# An antibody against a Shewanella DUF4156 protein

An arginine projects from a strand of the DUF4156 domain-containing protein of Shewanella, placing a positive charge in a site that also exposes phenylalanine, methionine and isoleucine. The binder facing it is an antibody Fv.

Target: MLLALVGLSACASNEPVLQSRINEAYDFEVTHCDSFAMVTGMGAGNAPLRAAKESAKTQGESLQGSHIVWLQEDQFDHGNRARVIAIVYKCLQ

Starting design: VH: QVQLVQSGAEVKKPGASVKVSCKAFGYTFTSFVMHWVRQAPGQGLEWVGWIIPADGYANYAQKFQGRVTMTRDTSISTAYMELSRLRSDDTAVYYCARELEQAPVPGIWGQGTMVTVSS VL: DIQMTQSPSSVSASVGDRVTIACRASESISVLLNWYQQRPGKAPQLLIYAAHFLHSGVPSRFSGSGSGTDFTLTINSLQPEDFATYYCQQEYQLKETFGGGTKLEIK

Predicted starting complex, target first:
């Protein structure tokens, strides 16, 4: 697995993770925000739902979203696979 | 440019099977889910199922479970839908459709393949 | 399976009119509803996904609204190319169902 350099740089200089981690939210927490994209994630292996969600969050972060709201979380293939669907929001400012 | 090209029209008798192909161009075939949707003459759209081309896992509409098989050949970027024990009400245009990059939504469609089932 | 009911089944309208097409799901599907346009002899084309988002290249006279069980497609200021059949489609829980279609005809 390839590790990002972010963790190695944190103690030497307080460089922020320039791409803020997208926050998971419920729909009632983002009523004042702009929804602007739908993203999906697929996951497999030992923790397929976690992997699927991480994939979708990475997509939301690349779109510079601040919050992500899950619309659907499905497990299939005898629980070995997962798919998620989410809406990405830009909140604040 | 992304394109899906389907096999030609088929005429079959009741009880036979048909296998429709859908060749993908202009993208990484294994990276996107492929749907199959049919439309009987003068009728609406009916979802048949989808396949994950990377490993061949398929999910079928309940109505077709047991009669449909979706497969693919990744070496030639081609998806297949086979429908067995054909009946006259299986007469339809069969479409393949690829999901969009950002959503599990069929958004790029083949030209359709007419399958006629008649005595 | 979730059933999708479209209304009306057909509508006759003139260029410049505003048309609204409804779609109802038999159970809540959140915003997981898409709208397609199909011109005669052609494959369907995506208009709107996730109930509200306009697909790339779709004119802004198309808009979608709704959540849960009740959804609408609105076409403002109809153009000659808009006379077609329109389908809603749900994709809740890895399964998909299309509505029966609404044929929009020129009066």
């Amino acid at each position: 697995m390839l590790l990002a350099l972010v963790g190695l740089s944190a103690c030497a200089s307080n460089e922020p993770v320039l791409q803020s981690r997208i926050n998971e939210a419920y729909d009632f927490e983002v009523t004042h925000c702009d929804s602007f994209a739908m993203v999906t994630g697929m996951g497999a292996g030992n923790a397929p739902l976690r992997a699927a969600k991480e994939s979708a969050k990475t997509q939301g972060e690349s779109l510079q979203g601040s919050h992500i709201v899950w619309l659907q979380e499905d497990q299939f293939d005898h629980g070995n696979r997962a798919r998620v669907i989410a809406i990405v929001y830009k909140c604040l400012q | 440019q992304v394109q899906l090209v389907q096999s030609g029209a088929e005429v079959k008798k009741p009880g036979a099977s048909v296998k429709v192909s859908c060749k993908a161009f202009g993208y990484t075939f294994t990276s996107f889910v492929m749907h199959w949707v049919r439309q009987a003459p003068g009728q609406g759209l009916e979802w048949v199922g989808w396949i994950i081309p990377a490993d061949g896992y398929a999910n079928y509409a309940q109505k077709f479970q047991g009669r449909v098989t979706m497969t693919r050949d990744t070496s030639i970027s081609t998806a297949y839908m086979e429908l067995s024990r054909l009946r006259s009400d299986d007469t339809a245009v069969y479409y393949c459709a690829r999901e969009l990059e950002q959503a599990p939504v069929p958004g790029i469609w083949g030209q359709g393949t007419m399958v006629t089932v008649s005595s | 399976d979730i059933q999708m009911t479209q209304s009306p089944s057909s509508v006759s309208a003139s260029v410049g009119d505003r048309v609204t097409i409804a779609c109802r799901a038999s159970e809540s599907i959140s915003v997981l509803l898409n709208w397609y346009q199909q011109r005669p002899g052609k494959a369907p084309q995506l208009l709107i996904y996730a109930a509200h988002f306009l697909h790339s290249g779709v004119p802004s006279r198309f808009s979608g609204s709704g959540s849960g069980t009740d959804f609408t497609l609105t076409i403002n200021s109809l153009q000659p190319e808009d006379f077609a059949t329109y389908y809603c489609q749900q994709e809740y829980q890895l399964k998909e169902t299309f509505g029966g279609g609404t044929k929009l005809e020129i009066k």

All structures and outcomes here come from computation, not measurement. Numbering runs sequentially along each chain and follows no antibody scheme.

That arginine, target R83, initially forms a salt bridge with heavy-chain E99. Each variant is built on and compared with the reference, the best design so far.

## The CDR3 loops and CDR-H1

How does heavy-chain Q102H affect the bound state?

Prediction: The bound state is stabilised, and this variant becomes the reference. The CDR-H3 glutamine only grazes target M38, V39 and T40. Histidine hydrogen-bonds to Q59 on a target helix, while its backbone pairs with that of T40, probably anchoring the loop to both helix and strand.

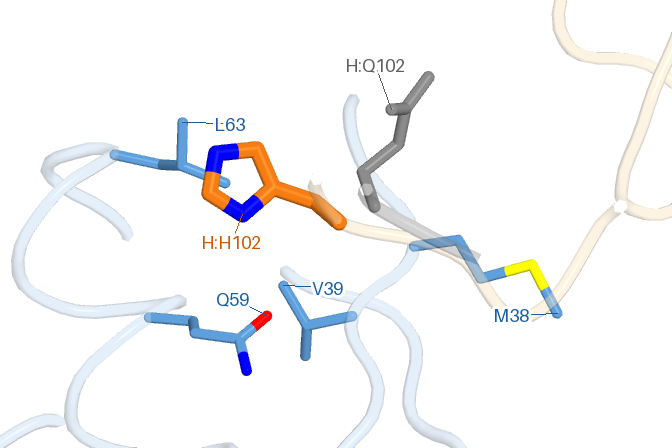
Heavy-chain Q102H, with the old side chain gray, the new one orange, and target M38, V39, Q59 and L63 blue. Dashes in these pictures mark polar contacts in a single prediction; the description keeps to bonds found in a majority of the models.

How does heavy-chain S31D/light-chain Q93S fare against the reference?

Prediction: It fares about equally, so the reference stays. In CDR-H1, aspartate brushes target L2, where serine has no steady partner. In CDR-L3, position 93 loses its backbone hydrogen bond to target Q72. New bonds from light-chain E91 and Y92 may offset this and the lost heavy-chain contacts with target T40, M42 and R83.

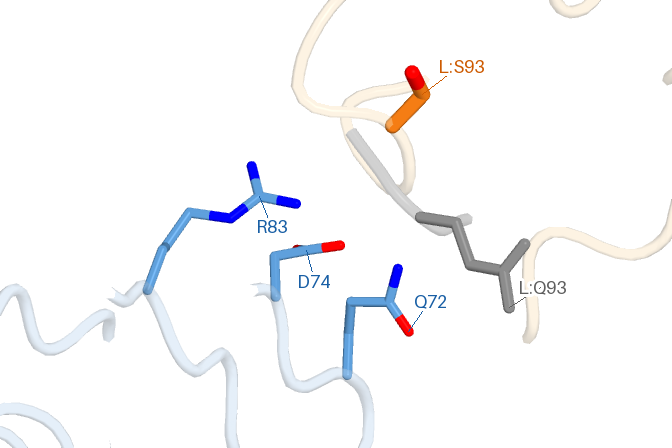
Light-chain Q93S beside target Q72, D74 and R83.

Can I order light-chain L94H without worrying about losing binding?

Prediction: No, binding likely drops, so leucine stays. This CDR-L3 leucine rests against target D74, F76 and R83. Histidine adds hydrogen bonds to D74 but leaves R83, and backbone bonds to target T40 and Q72 disappear elsewhere. A nonpolar side chain seems to fit better here.

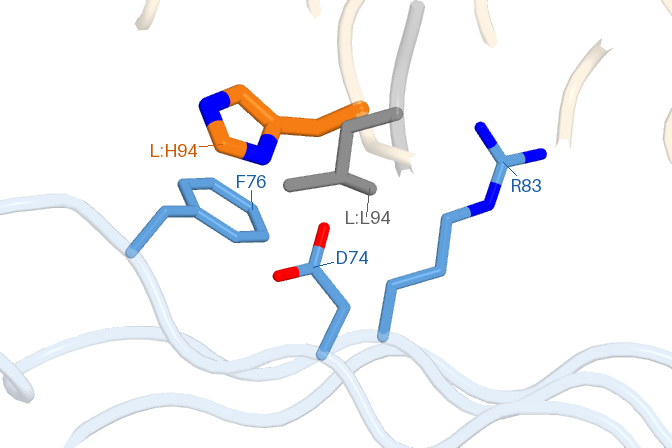
Light-chain L94H among target D74, F76 and R83.

Would light-chain Y92K make a stronger or a weaker candidate?

Prediction: Neither; it seems equivalent, and tyrosine is kept. Both CDR-L3 side chains lie against target Q72. Lysine adds a backbone hydrogen bond to target R83, perhaps balancing the loss of the heavy-chain E99 salt bridge and of contacts with target L71 and I87.

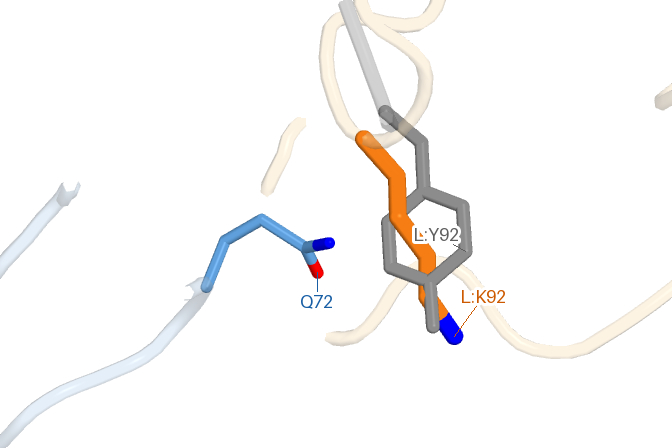
Light-chain Y92K next to target Q72.

## The CDR2 loops, alongside CDR-L3

What does heavy-chain Y57V/light-chain F53Y do to the bound state?

Prediction: It is greatly destabilised, and the reference stands. In CDR-H2, valine keeps tyrosine's contacts with target F76 and D77 but misses R81. In CDR-L2, the added hydroxyl bonds to target S35, while the ring loses A37 and I87. Reduced packing on either side could be responsible.

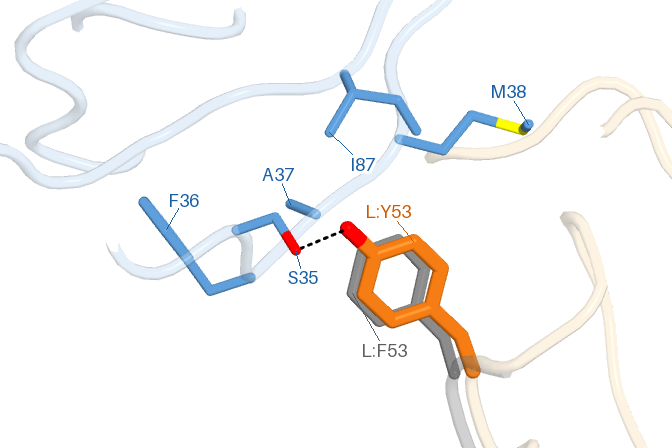
Light-chain F53Y with target S35, F36, A37 and I87.

How does light-chain F53M/Q93G compare with the reference?

Prediction: It does about as well and is not carried forward. Flexible, nonpolar methionine preserves phenylalanine's contacts with target S35, F36, A37 and I87, whereas glycine loses the backbone bond to Q72. The antibody shifts, and heavy-chain H102 pairs with the backbone of target M38 instead of T40.

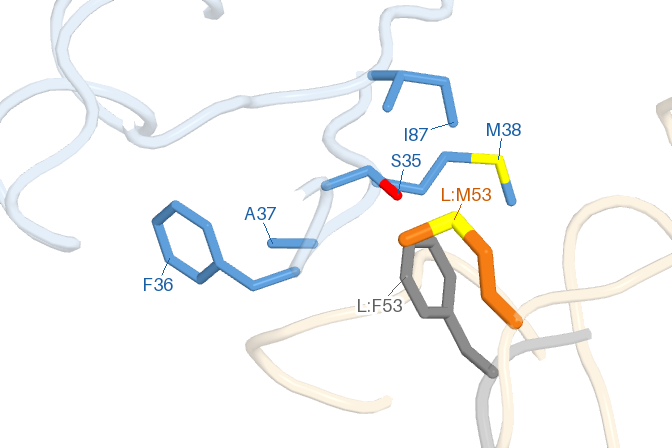
Light-chain F53M with target S35, F36, A37 and I87.

Is heavy-chain Y57T safe to order if I want to preserve binding?

Prediction: No, binding is expected to fall, so tyrosine remains. Its ring spans target F76, D77 and R81. Threonine touches F76 and hydrogen-bonds to R81, but loses D77, and backbone bonds to target T40 and Q72 also go. The new bond apparently cannot substitute for a broad aromatic surface.

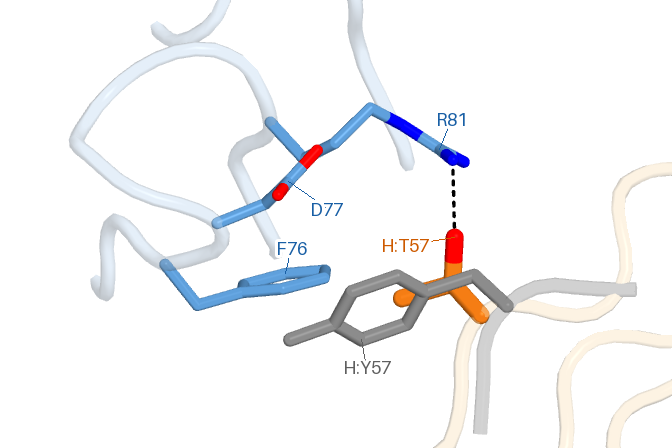
Heavy-chain Y57T beside target F76, D77 and R81.

Is heavy-chain N59M/light-chain E96Y a stronger or a weaker candidate?

Prediction: Stronger, it seems, and both replacements enter the reference. Neither original residue has a steady target partner. Methionine in CDR-H2 now reaches target F76, and tyrosine in CDR-L3 just skims R83. Covering more of the F76 ring is a plausible benefit, although removing the glutamate's charge could also matter.

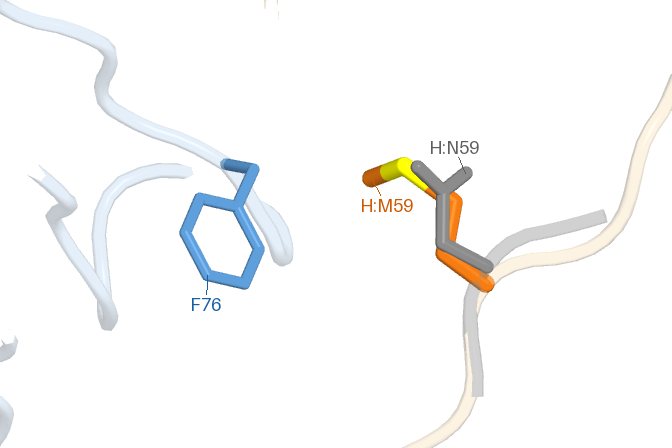
Heavy-chain N59M next to target F76.

## CDR-H3 and CDR-L3 at the strands and helix

How would you characterise the impact of heavy-chain P104E/V105T on the bound state?

Prediction: It is stabilised, and both replacements are carried forward. Proline lies against target M38, T40 and I85. Glutamate stays against T40, hydrogen-bonds to it through the backbone, and forms a salt bridge with R83 as heavy-chain E99 loses its own. Proline has neither a charge nor a backbone NH to offer. Position 105 only grazes target M38 either way, so glutamate is the likelier contributor, though it is not tested alone.

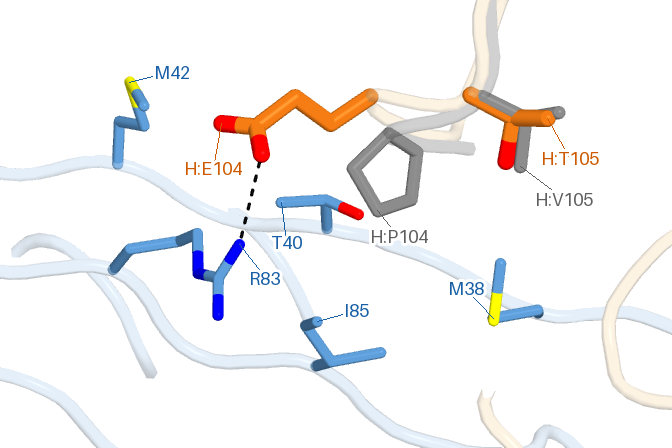
Heavy-chain P104E/V105T with target M38, T40, M42, R83 and I85.

How does heavy-chain H102L/light-chain Y92W fare?

Prediction: It fares worse than the reference and is set aside. Leucine keeps the backbone pairing with target T40 and touches V39, Q59 and L63, but cannot make histidine's hydrogen bond to Q59. Tryptophan stays against target Q72 without tyrosine's bonds to Q72 and R83. Either loss of polar contact may explain the decline.

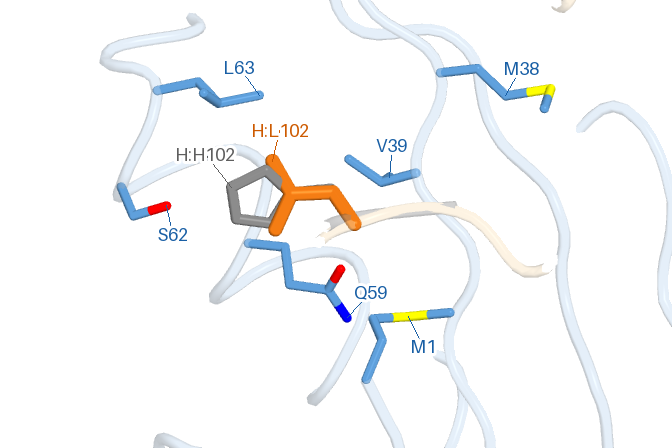
Heavy-chain H102L near target V39, Q59, S62 and L63.

Could I order heavy-chain H102W/light-chain E91D and expect to keep binding?

Prediction: No, binding likely drops sharply, and neither replacement is kept. Tryptophan retains the backbone pairing with target T40 and lies along Q59, S62 and L63, but loses the Q59 hydrogen bond. Aspartate in CDR-L3 preserves the backbone bond to target R83. Tryptophan's bulk or the shorter acid may contribute, but the contacts do not explain so large a drop.

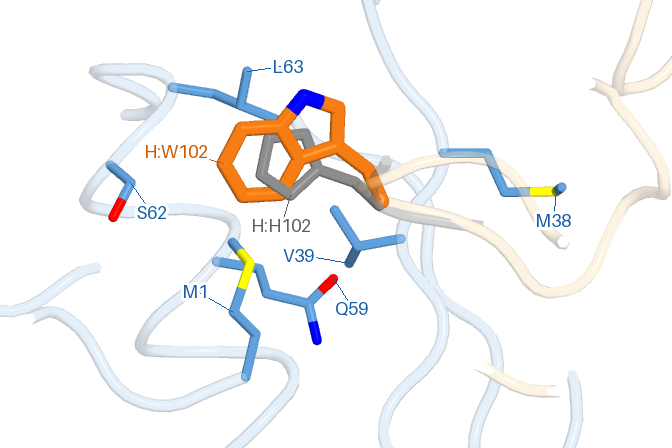
Heavy-chain H102W near target Q59, S62 and L63.

Would heavy-chain T105F strengthen or weaken the candidate?

Prediction: Weaken it, apparently, so threonine stays. Phenylalanine settles against target M38, which threonine hardly reaches. However, heavy-chain E104 loses its backbone bond to target T40, and heavy-chain W50 and I52 leave target M42. The larger ring may gain its contact by displacing its neighbours.

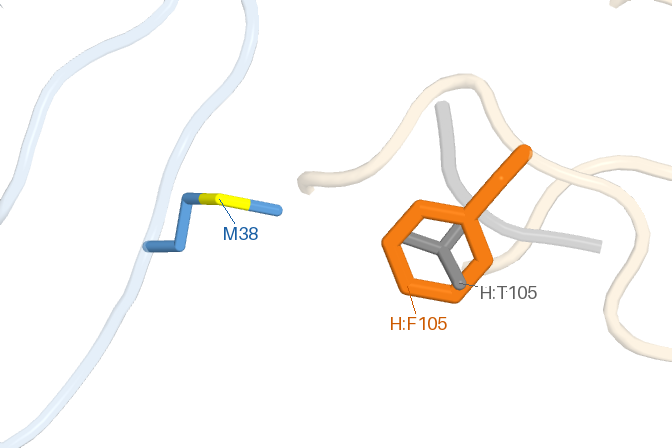
Heavy-chain T105F beside target M38.

## The flanks and centre of the interface

What is the effect of heavy-chain Y57N/light-chain F53I on the bound state?

Prediction: It is strongly destabilised, leaving the reference unchanged. Asparagine makes only glancing contact with target F76 and D77 and misses R81, while heavy-chain M59 also leaves F76. Isoleucine keeps target F36 and A37 but loses S35 and I87. Both smaller side chains seem to cover too little surface, though their shares of the loss are unknown.

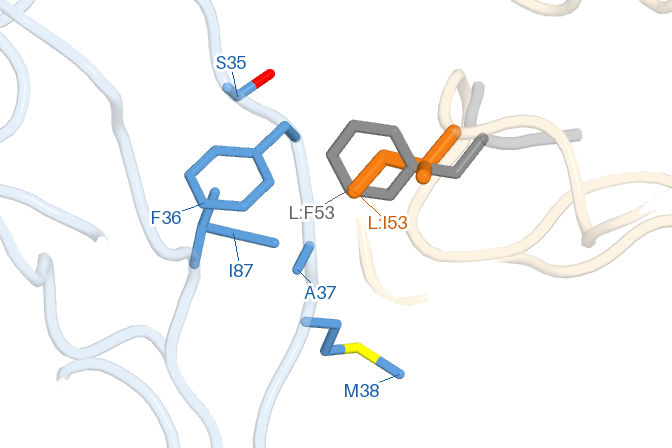
Light-chain F53I with target S35, F36, A37 and I87.

How does heavy-chain E104R/light-chain E91D measure up to the reference?

Prediction: It does worse and is dropped. Arginine touches target T40 and M42, but forfeits glutamate's backbone bond to T40 and salt bridge with R83. A positive charge near R83 is probably unwelcome. Light-chain D91 again keeps its backbone bond, yet both variants containing it fall behind, so it may share the blame.

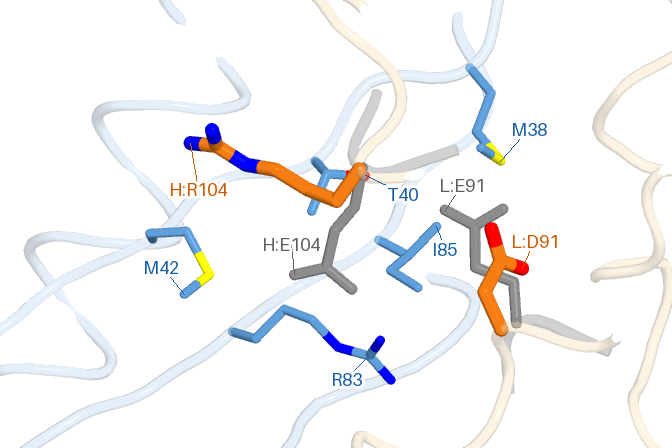
Heavy-chain E104R/light-chain E91D with target T40, M42 and R83.

Can heavy-chain D55E/light-chain Y49W be ordered without risking binding?

Prediction: No, binding probably weakens, and the reference is retained. Either CDR-H2 acid forms a salt bridge with target R81. The framework tryptophan keeps tyrosine's contact with target M38 and adds A37, while light-chain F53 loses A37 and I87. This suggests competition between the rings, although the longer acid may carry its own cost.

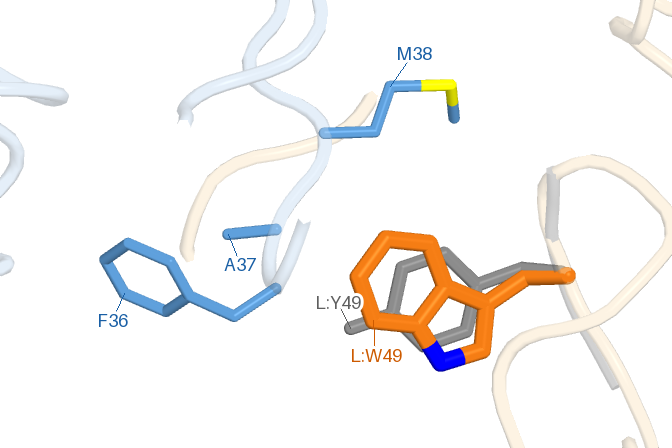
Light-chain Y49W beside target F36, A37 and M38.

## The whole interface

The best design combines heavy-chain N59M/Q102H/P104E/V105T with light-chain E96Y. It is predicted to bind far better than the start, with a confidently modelled interface.

Final design: VH: QVQLVQSGAEVKKPGASVKVSCKAFGYTFTSFVMHWVRQAPGQGLEWVGWIIPADGYAMYAQKFQGRVTMTRDTSISTAYMELSRLRSDDTAVYYCARELEHAETPGIWGQGTMVTVSS VL: DIQMTQSPSSVSASVGDRVTIACRASESISVLLNWYQQRPGKAPQLLIYAAHFLHSGVPSRFSGSGSGTDFTLTINSLQPEDFATYYCQQEYQLKYTFGGGTKLEIK

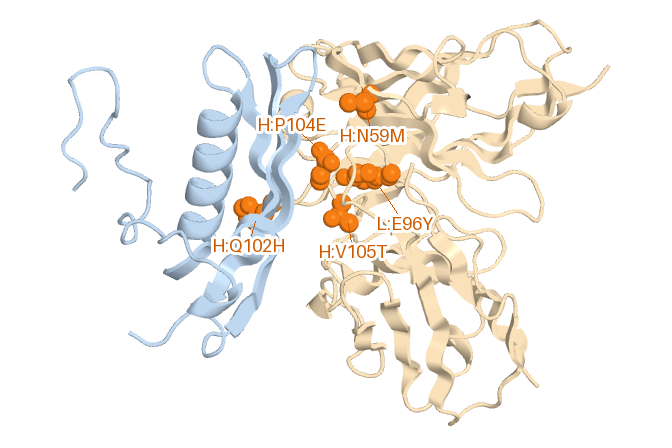
The final complex, with the target pale blue, the binder pale orange, and side chains that differ from the start as orange spheres.

At the centre, the predictions favor polar anchors in CDR-H3. Histidine at heavy-chain 102 links target T40 and Q59, and is the only replacement shown to help by itself. Glutamate at heavy-chain 104, introduced with threonine at 105, complements target R83. Light-chain Y92 hydrogen-bonds to target Q72, though lysine is tolerated there in an earlier reference.

Around the centre, they favor broad nonpolar coverage. Heavy-chain W50, Y57 and M59 and light-chain L94 surround target F76, with heavy-chain D55 pairing with target R81 nearby. Light-chain 53 appears to need a hydrophobic side chain that reaches from target S35 to I87, as phenylalanine and methionine do.

The predictions argue against small residues at heavy-chain 57, histidine at light-chain 94 and a bulky ring at heavy-chain 105. Paired replacements also cast doubt on a positive charge at heavy-chain 104, hydrophobic residues at heavy-chain 102, aspartate at light-chain 91 and tryptophan at light-chain 49 or 92. Weigh each new contact against what is lost elsewhere in the interface.